# Editing a nanobody against ribosomal protein bS20

The target is bS20, a protein of the small ribosomal subunit, here from Planctomycetota.

Target sequence: MAHTKSALKRHRQSEKRNLRNRIAKSSVKSQIKKTLAAIEAGDLAMAKEAFRLATQQLDKAAKNRTIHPNEASRRKSRIARRIAALKK

Starting nanobody sequence: DVQLQESGGGSVQAGGSLTLSCTASGLDASYTKMGWYRQAPGKERELIATISPSGTITYKDSVQGRFIITRDNTGDNTKSTVTLQMNRLKPEDTAVYYCNTFNTKTYKVTWGQGTRVTVSS

Predicted starting complex, target first:
Amino acid sequence: MAHTKSALKRHRQSEKRNLRNRIAKSSVKSQIKKTLAAIEAGDLAMAKEAFRLATQQLDKAAKNRTIHPNEASRRKSRIARRIAALKK
Amino acid sequence: DVQLQESGGGSVQAGGSLTLSCTASGLDASYTKMGWYRQAPGKERELIATISPSGTITYKDSVQGRFIITRDNTGDNTKSTVTLQMNRLKPEDTAVYYCNTFNTKTYKVTWGQGTRVTVSS
């Protein structure tokens, strides 16, 4: 038998965790794309709000180890510099 | 898909005027911000003017008072026309000028192919 009762429980929990991580990574990617689009369009207000949301998702993903904390920090720093460069 | 068609570029002497036009279709005018950008040779593309769905306008400081952006959404919500009246042109205004659309609901950006403006001294 390939699975015992304990093995089946661990398998279901692993599948739940994998799905959660895929959703979190996809959400982070989508929010970053929205932030970059608002920056490209020169919309400072929408860029700042989209960045706030992206920061929340990056910080959560780093805390949960869905992404490496250094990657989260690097992405936030690069985006913050681009937003700061938007001028009247 | 949004379709953009830019026109009105050309050559003019310093002090002259040009009017650029950008006709967009396949959009939702209620959520579409439109803008004009330019890129001079060897320079980065820069935002020069935007107009929101509600009509809020912004200008880059260097063109404020010389350039006038206007927008016409008359009739069909799937179409929008934006013009850029460029007055008192200077040689430093020489660039390829791009129109874009930004859907504020979906965050989708679409670019035109550009129209060249040359200002001779």

The site centres on two helical stretches of the target and the loop between them, Gly42 and Asp43. Alanines and Met46 offer a nonpolar surface, with Lys34 and Glu40 adding charge, and Leu86 to Lys88 complete the site. Numbering runs sequentially along each chain rather than following an antibody scheme.

All structures and outcomes here are computed predictions, not measurements. Each mutant is built from the best design so far, called the reference, and compared with it.

## F102V

In the binder's CDR3, Phe102 rests against target Ala37, Ala38, Ala41 and Met46. The F102V mutant is built from the starting design and is predicted to be the weaker binder. It has no reliable modelled position on the target. Valine is probably too short to cover the surface that the ring spans, and Phe102 stays.

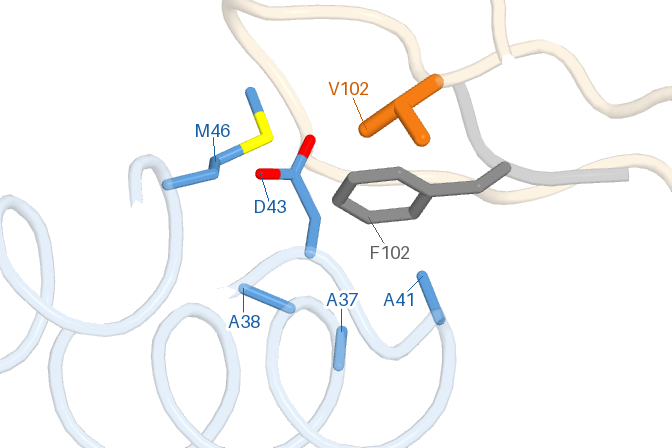
F102V beside target Ala37, Ala38, Ala41, Asp43 and Met46, with the old side chain gray, the new one orange and target residues blue. Each close-up shows one of several predicted models, with close polar atoms joined by dashes; the text counts only contacts that most of the models share.

## S54D and T58E

Neither Ser54 nor Thr58, in the binder's CDR2, holds a consistent contact with the target. According to the prediction, the mutant carrying S54D and T58E binds better than the reference.

Asp54 still has no steady partner, Glu58 grazes target Gly42, and binder Tyr107 gains contact with target Ala50. These small changes do not clearly explain the gain, and neither edit can be credited alone. Both are carried forward.

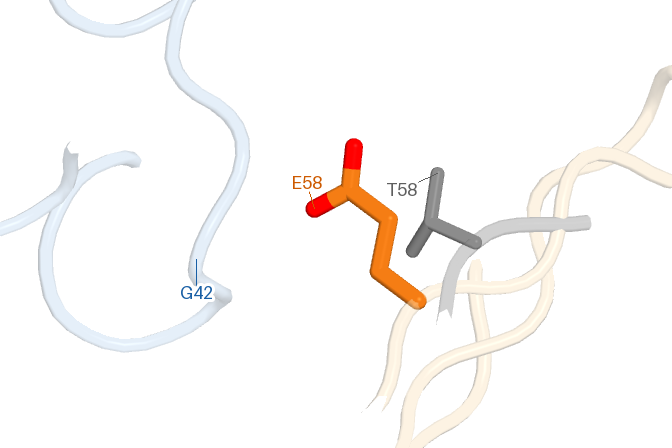
T58E beside target Gly42.

## T50L

Binder Thr50, in CDR2, only brushes target Ala41. Following T50L, the complex shows greatly impaired predicted binding. No dependable bound arrangement emerges. Leucine may crowd the site, or the threonine hydroxyl may matter more than its light contact suggests.

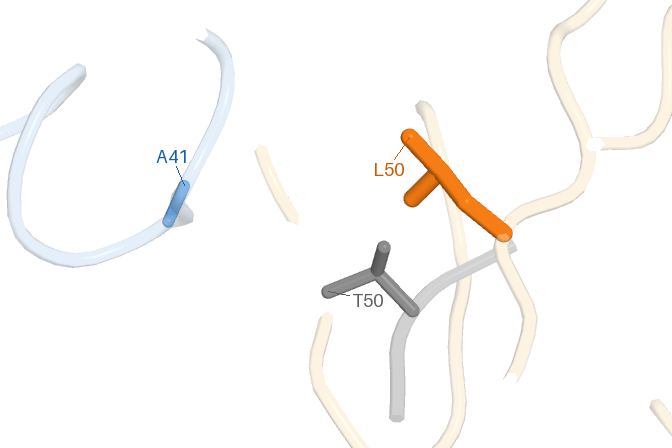
T50L beside target Ala41.

## Y107K

Tyr107 in the binder's CDR3 lies against target Lys34, Ala38, Met46 and Ala50. Y107K likely makes the nanobody a much looser binder than the reference. Its placement is uncertain, but lysine gives up a broad aromatic face and may also be repelled by target Lys34.

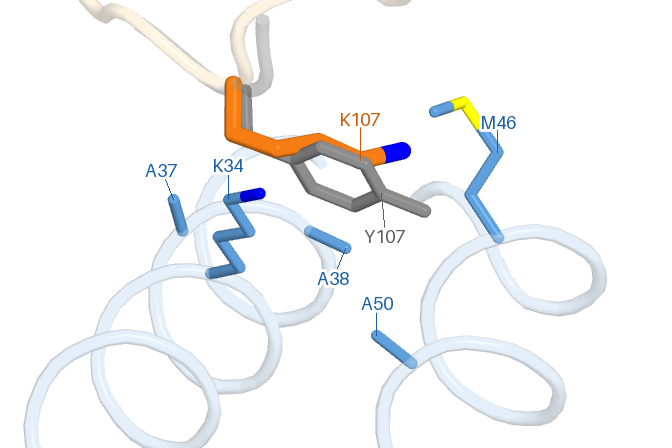
Y107K laid onto the earlier design's pose, with target Lys34, Ala37, Ala38, Met46 and Ala50.

## T50V

The T50V mutant replaces binder Thr50, which lightly touches target Ala41, with a side chain of nearly the same shape. It is predicted to be by far the weaker binder, and it cannot be placed with confidence. Because valine simply swaps a hydroxyl for a methyl group, lost polarity is a likelier common cause for T50V and T50L than added bulk.

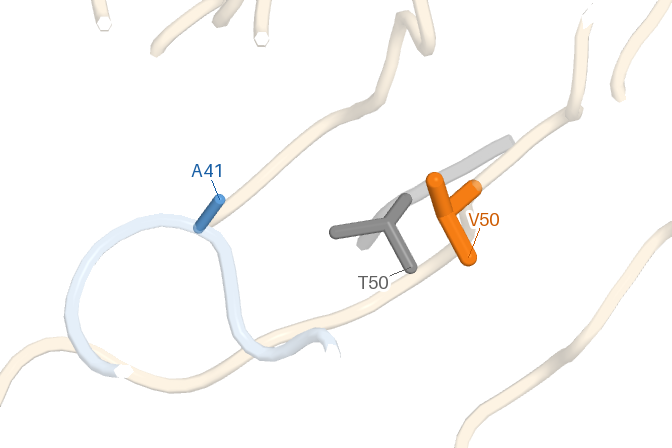
T50V beside target Ala41.

## K33Y

Lys33 in the binder's CDR1 forms a salt bridge with target Asp43. According to the prediction, the K33Y mutant binds far worse than the reference. The model settles on no trustworthy pose. The cause could be the lost charge or the difficulty of fitting a rigid ring beside the target loop, and this mutant alone cannot separate the two.

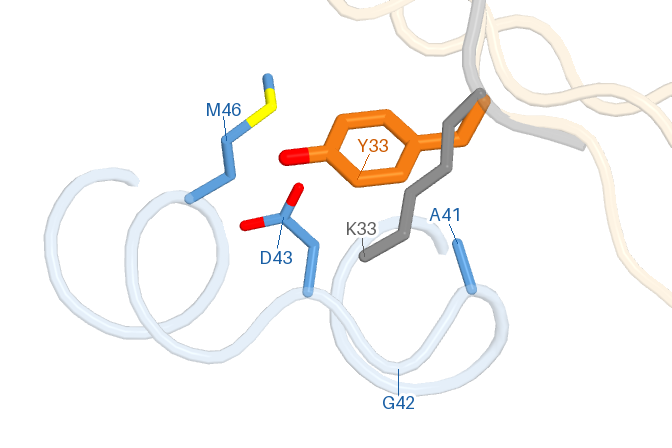
K33Y laid onto the earlier design's pose, with target Ala41, Gly42, Asp43 and Met46.

## F102E

Binder Phe102 covers the patch formed by target Ala37, Ala38, Ala41 and Met46. Following F102E, modelled binding is severely impaired. The bound geometry is unresolved, but burying a carboxylate against nonpolar side chains would probably strip its water away with little in return.

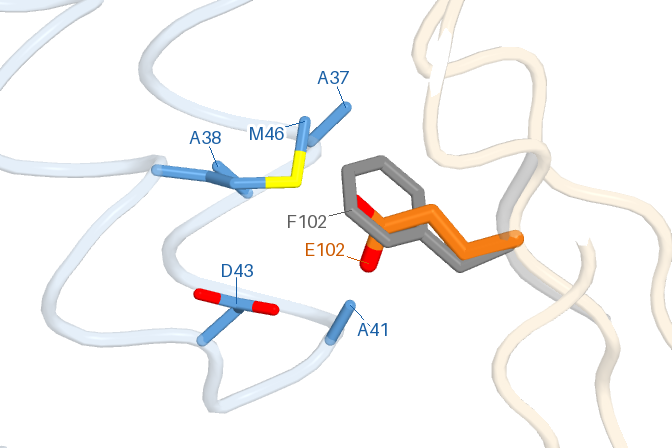
F102E laid onto the earlier design's pose, with target Ala37, Ala38, Ala41, Asp43 and Met46.

## T104R

Thr104 in the binder's CDR3 sits against target Met46. T104R is expected to make the nanobody a tighter binder than the reference.

Arg104 keeps the Met46 contact and adds a salt bridge to target Asp43. Binder Phe102 now also reaches Asp43, and binder Tyr37 picks up a hydrogen bond to the target's Ala41 backbone. Arginine plausibly suits this spot because its long stem can lie along methionine while its charged tip meets aspartate. This mutant becomes the reference.

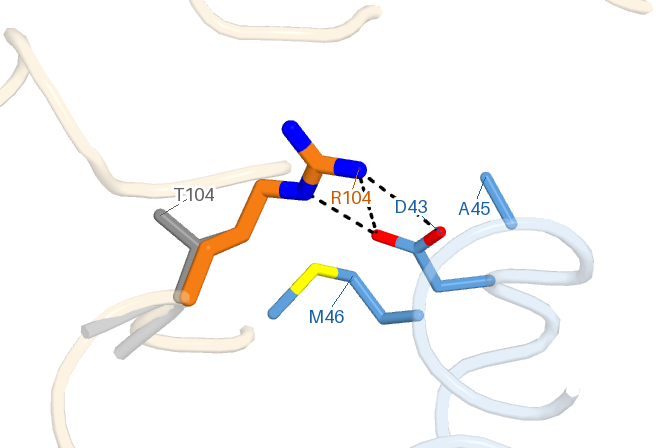
T104R beside target Asp43, Ala45 and Met46.

## N103D

Asn103 in the binder's CDR3 has no lasting target contact. The N103D mutant, built from the new reference, is predicted to be neither stronger nor weaker. Asp103 finds no steady partner either, and the salt bridge from binder Lys33 to target Asp43 disappears. That bridge may therefore be dispensable when Arg104 is present. The edit is not kept.

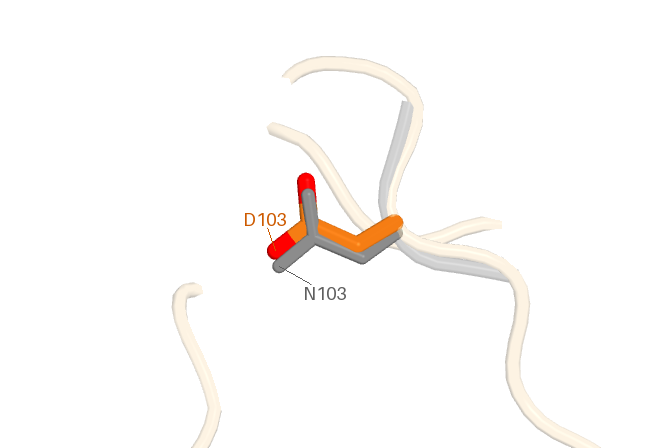
N103D, with no target residue close enough to be drawn.

## K33R and R104T

Binder Lys33 and Arg104 both form salt bridges with target Asp43. Lys33 also leans on that residue, and Arg104 on target Met46. According to the prediction, the mutant with K33R and R104T binds far worse than the reference.

Arg33 touches Asp43 and hydrogen-bonds to the target backbone at Ala41 and Gly42, while Thr104 retains only Met46. Neither makes a salt bridge. Undoing the helpful T104R edit probably contributes to the loss, but the share due to K33R is unknown.

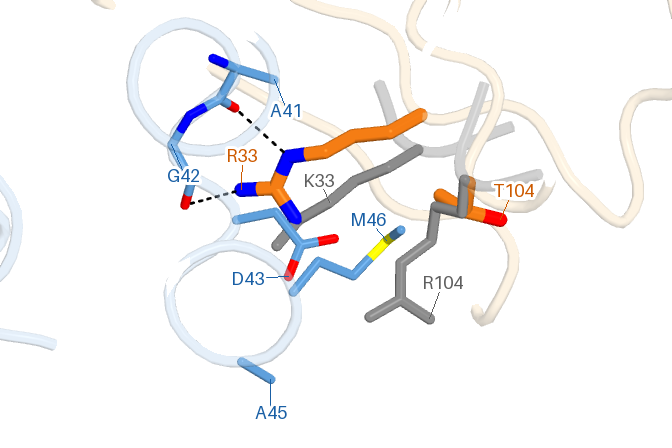
K33R and R104T beside target Ala41, Gly42, Asp43, Ala45 and Met46.

## K33R and R104E

These edits again replace the binder's salt-bridge partners for target Asp43, with Arg104, which also touches target Met46, now becoming an acid. Together, K33R and R104E likely make a much looser binder. No convincing pose is found. Repulsion between Glu104 and target Asp43 is a reasonable guess, although neither edit is tested alone.

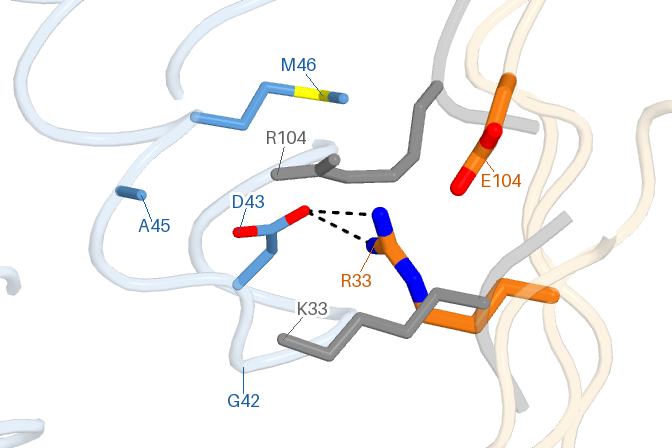
K33R and R104E beside target Gly42, Asp43, Ala45 and Met46.

## Y107Q

Binder Tyr107 spans target Lys34, Ala38, Met46 and Ala50. Following Y107Q, the complex shows sharply impaired computed binding. Gln107 still reaches Lys34 and Met46 but loses the alanines. Since neutral glutamine and charged lysine both fare badly, the missing ring is the simplest shared explanation.

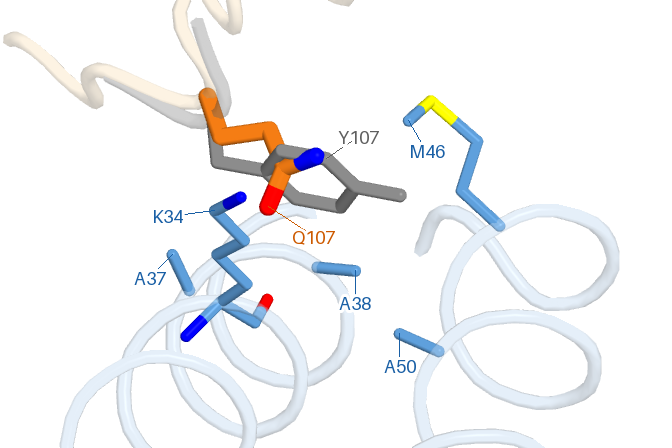
Y107Q beside target Lys34, Ala37, Ala38, Met46 and Ala50.

## T50N

The T50N mutant puts an amide where binder Thr50 skims target Ala41. It is predicted to bind about as strongly as the reference. Asn50 makes glancing contact with target Ala41 and Gly42. Asparagine is tolerated where leucine and valine, in an earlier reference, are not, which supports a preference for polarity. Thr50 stays.

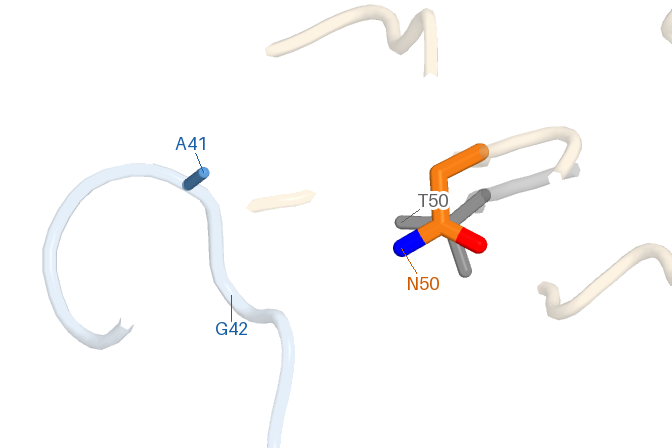
T50N beside target Ala41 and Gly42.

## Y31R

Tyr31 in the binder's CDR1 has no consistent target contact. According to the prediction, the Y31R mutant binds much as the reference does. Arg31 does not engage the target either, which probably explains why so large a chemical change matters so little. The edit is dropped.

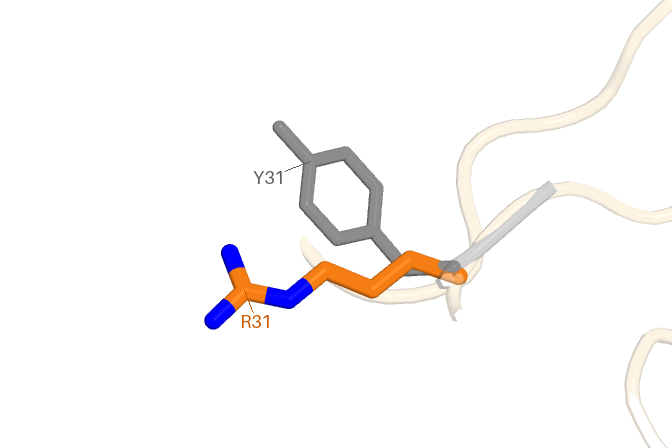
Y31R, with no target residue near enough to be drawn.

## F102V with Arg104 present

In the current reference, binder Phe102 contacts target Asp43 as well as Ala37, Ala38, Ala41 and Met46. Following F102V, predicted binding is greatly impaired, and the pose is again unreliable. The gains made elsewhere apparently cannot substitute for this ring.

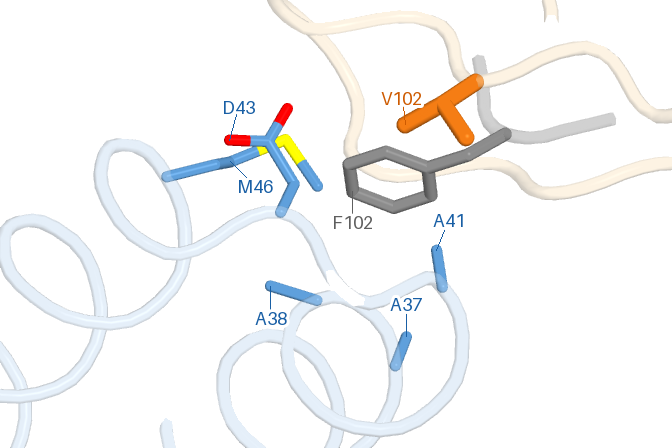
F102V beside target Ala37, Ala38, Ala41, Asp43 and Met46.

## K33S

Binder Lys33 lies against target Asp43 and pairs with its charge. K33S likely makes the nanobody a tighter binder than the reference.

Ser33 hydrogen-bonds to Asp43, and the surrounding contacts shift. Binder Thr50 settles against target Gly42, and binder Asn100 gains a hydrogen bond to the target's Ala41 backbone. Binder Tyr37 trades its bond to that backbone for one at target Ile39, while binder Tyr107 loses target Ala38 and Ala50.

A small polar residue may let the target loop sit closer while Arg104 supplies the charge. This would fit the poor results with bulky tyrosine and arginine, though arginine is only tried alongside other edits. K33S is carried forward.

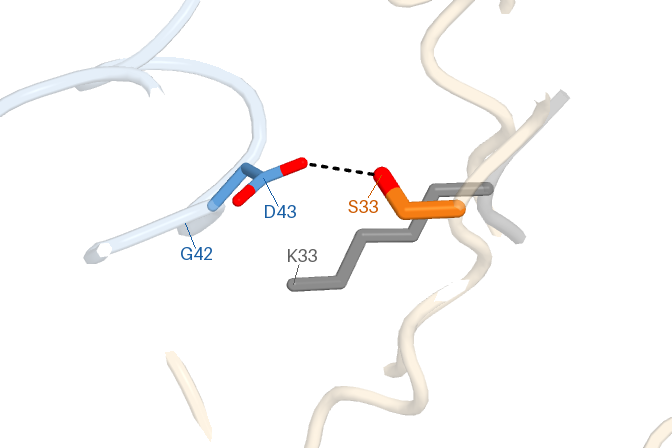
K33S beside target Gly42 and Asp43.

## Y59F

Tyr59 in the binder's CDR2 just reaches target Lys87. The Y59F mutant is predicted to be neither stronger nor weaker than the reference. Phe59 keeps the same faint contact, suggesting that the hydroxyl contributes little. Tyr59 stays.

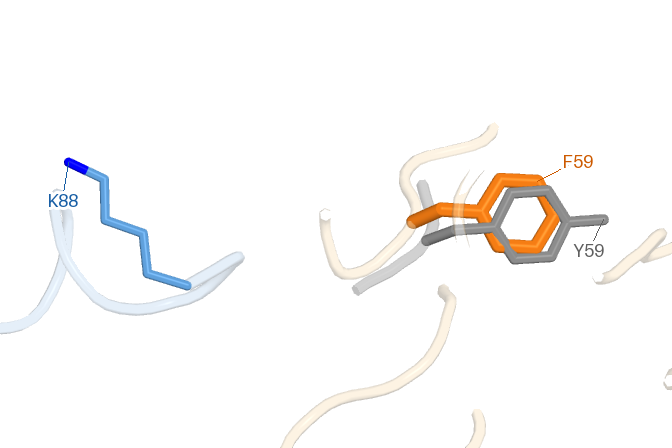
Y59F beside target Lys88.

## The design with K33S, S54D, T58E and T104R

The best design overall carries these four edits. It is predicted to bind far better than the starting nanobody, and its interface is modelled with confidence.

Final sequence: DVQLQESGGGSVQAGGSLTLSCTASGLDASYTSMGWYRQAPGKERELIATISPDGTIEYKDSVQGRFIITRDNTGDNTKSTVTLQMNRLKPEDTAVYYCNTFNRKTYKVTWGQGTRVTVSS

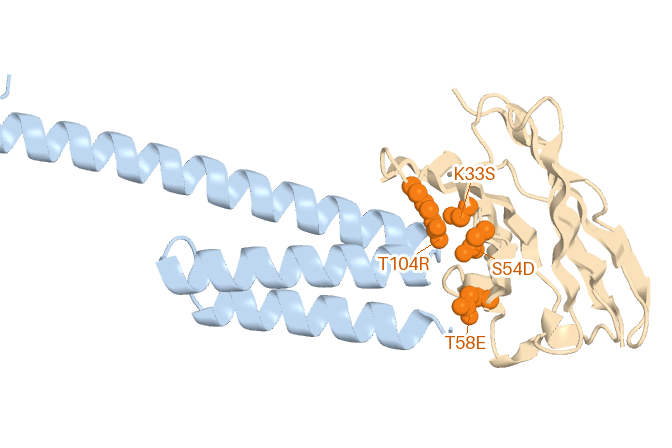
The whole final complex, with the target pale blue, the binder pale orange and the side chains changed by K33S, S54D, T58E and T104R as orange spheres.

## What this target wants from a binder

The predictions favor aromatic rings in CDR3, with Phe102 over the target's alanine patch and Met46, and Tyr107 against target Lys34 and Met46. At target Asp43, they favor a long, positive Arg104 together with a small, hydrogen-bonding Ser33. Binder position 50 does best with a polar side chain, either threonine or asparagine. Binder Asp54 and Glu58 help as a pair, for unclear reasons.

Other binder residues support the modelled interface but remain untested. Tyr37 and Asn100 hydrogen-bond to the target backbone, and Trp111 to target Glu40. Leu47 lies against target Gly42 and Leu86, and Val109 against target Ala37, Glu40 and Ala41.

The predictions argue against removing the ring at binder position 102 or 107, making position 50 nonpolar, and probably against adding bulk at 33 or giving up the positive charge at 104. The edits tried at 31, 59 and 103, which make little or no target contact, offer no predicted gain.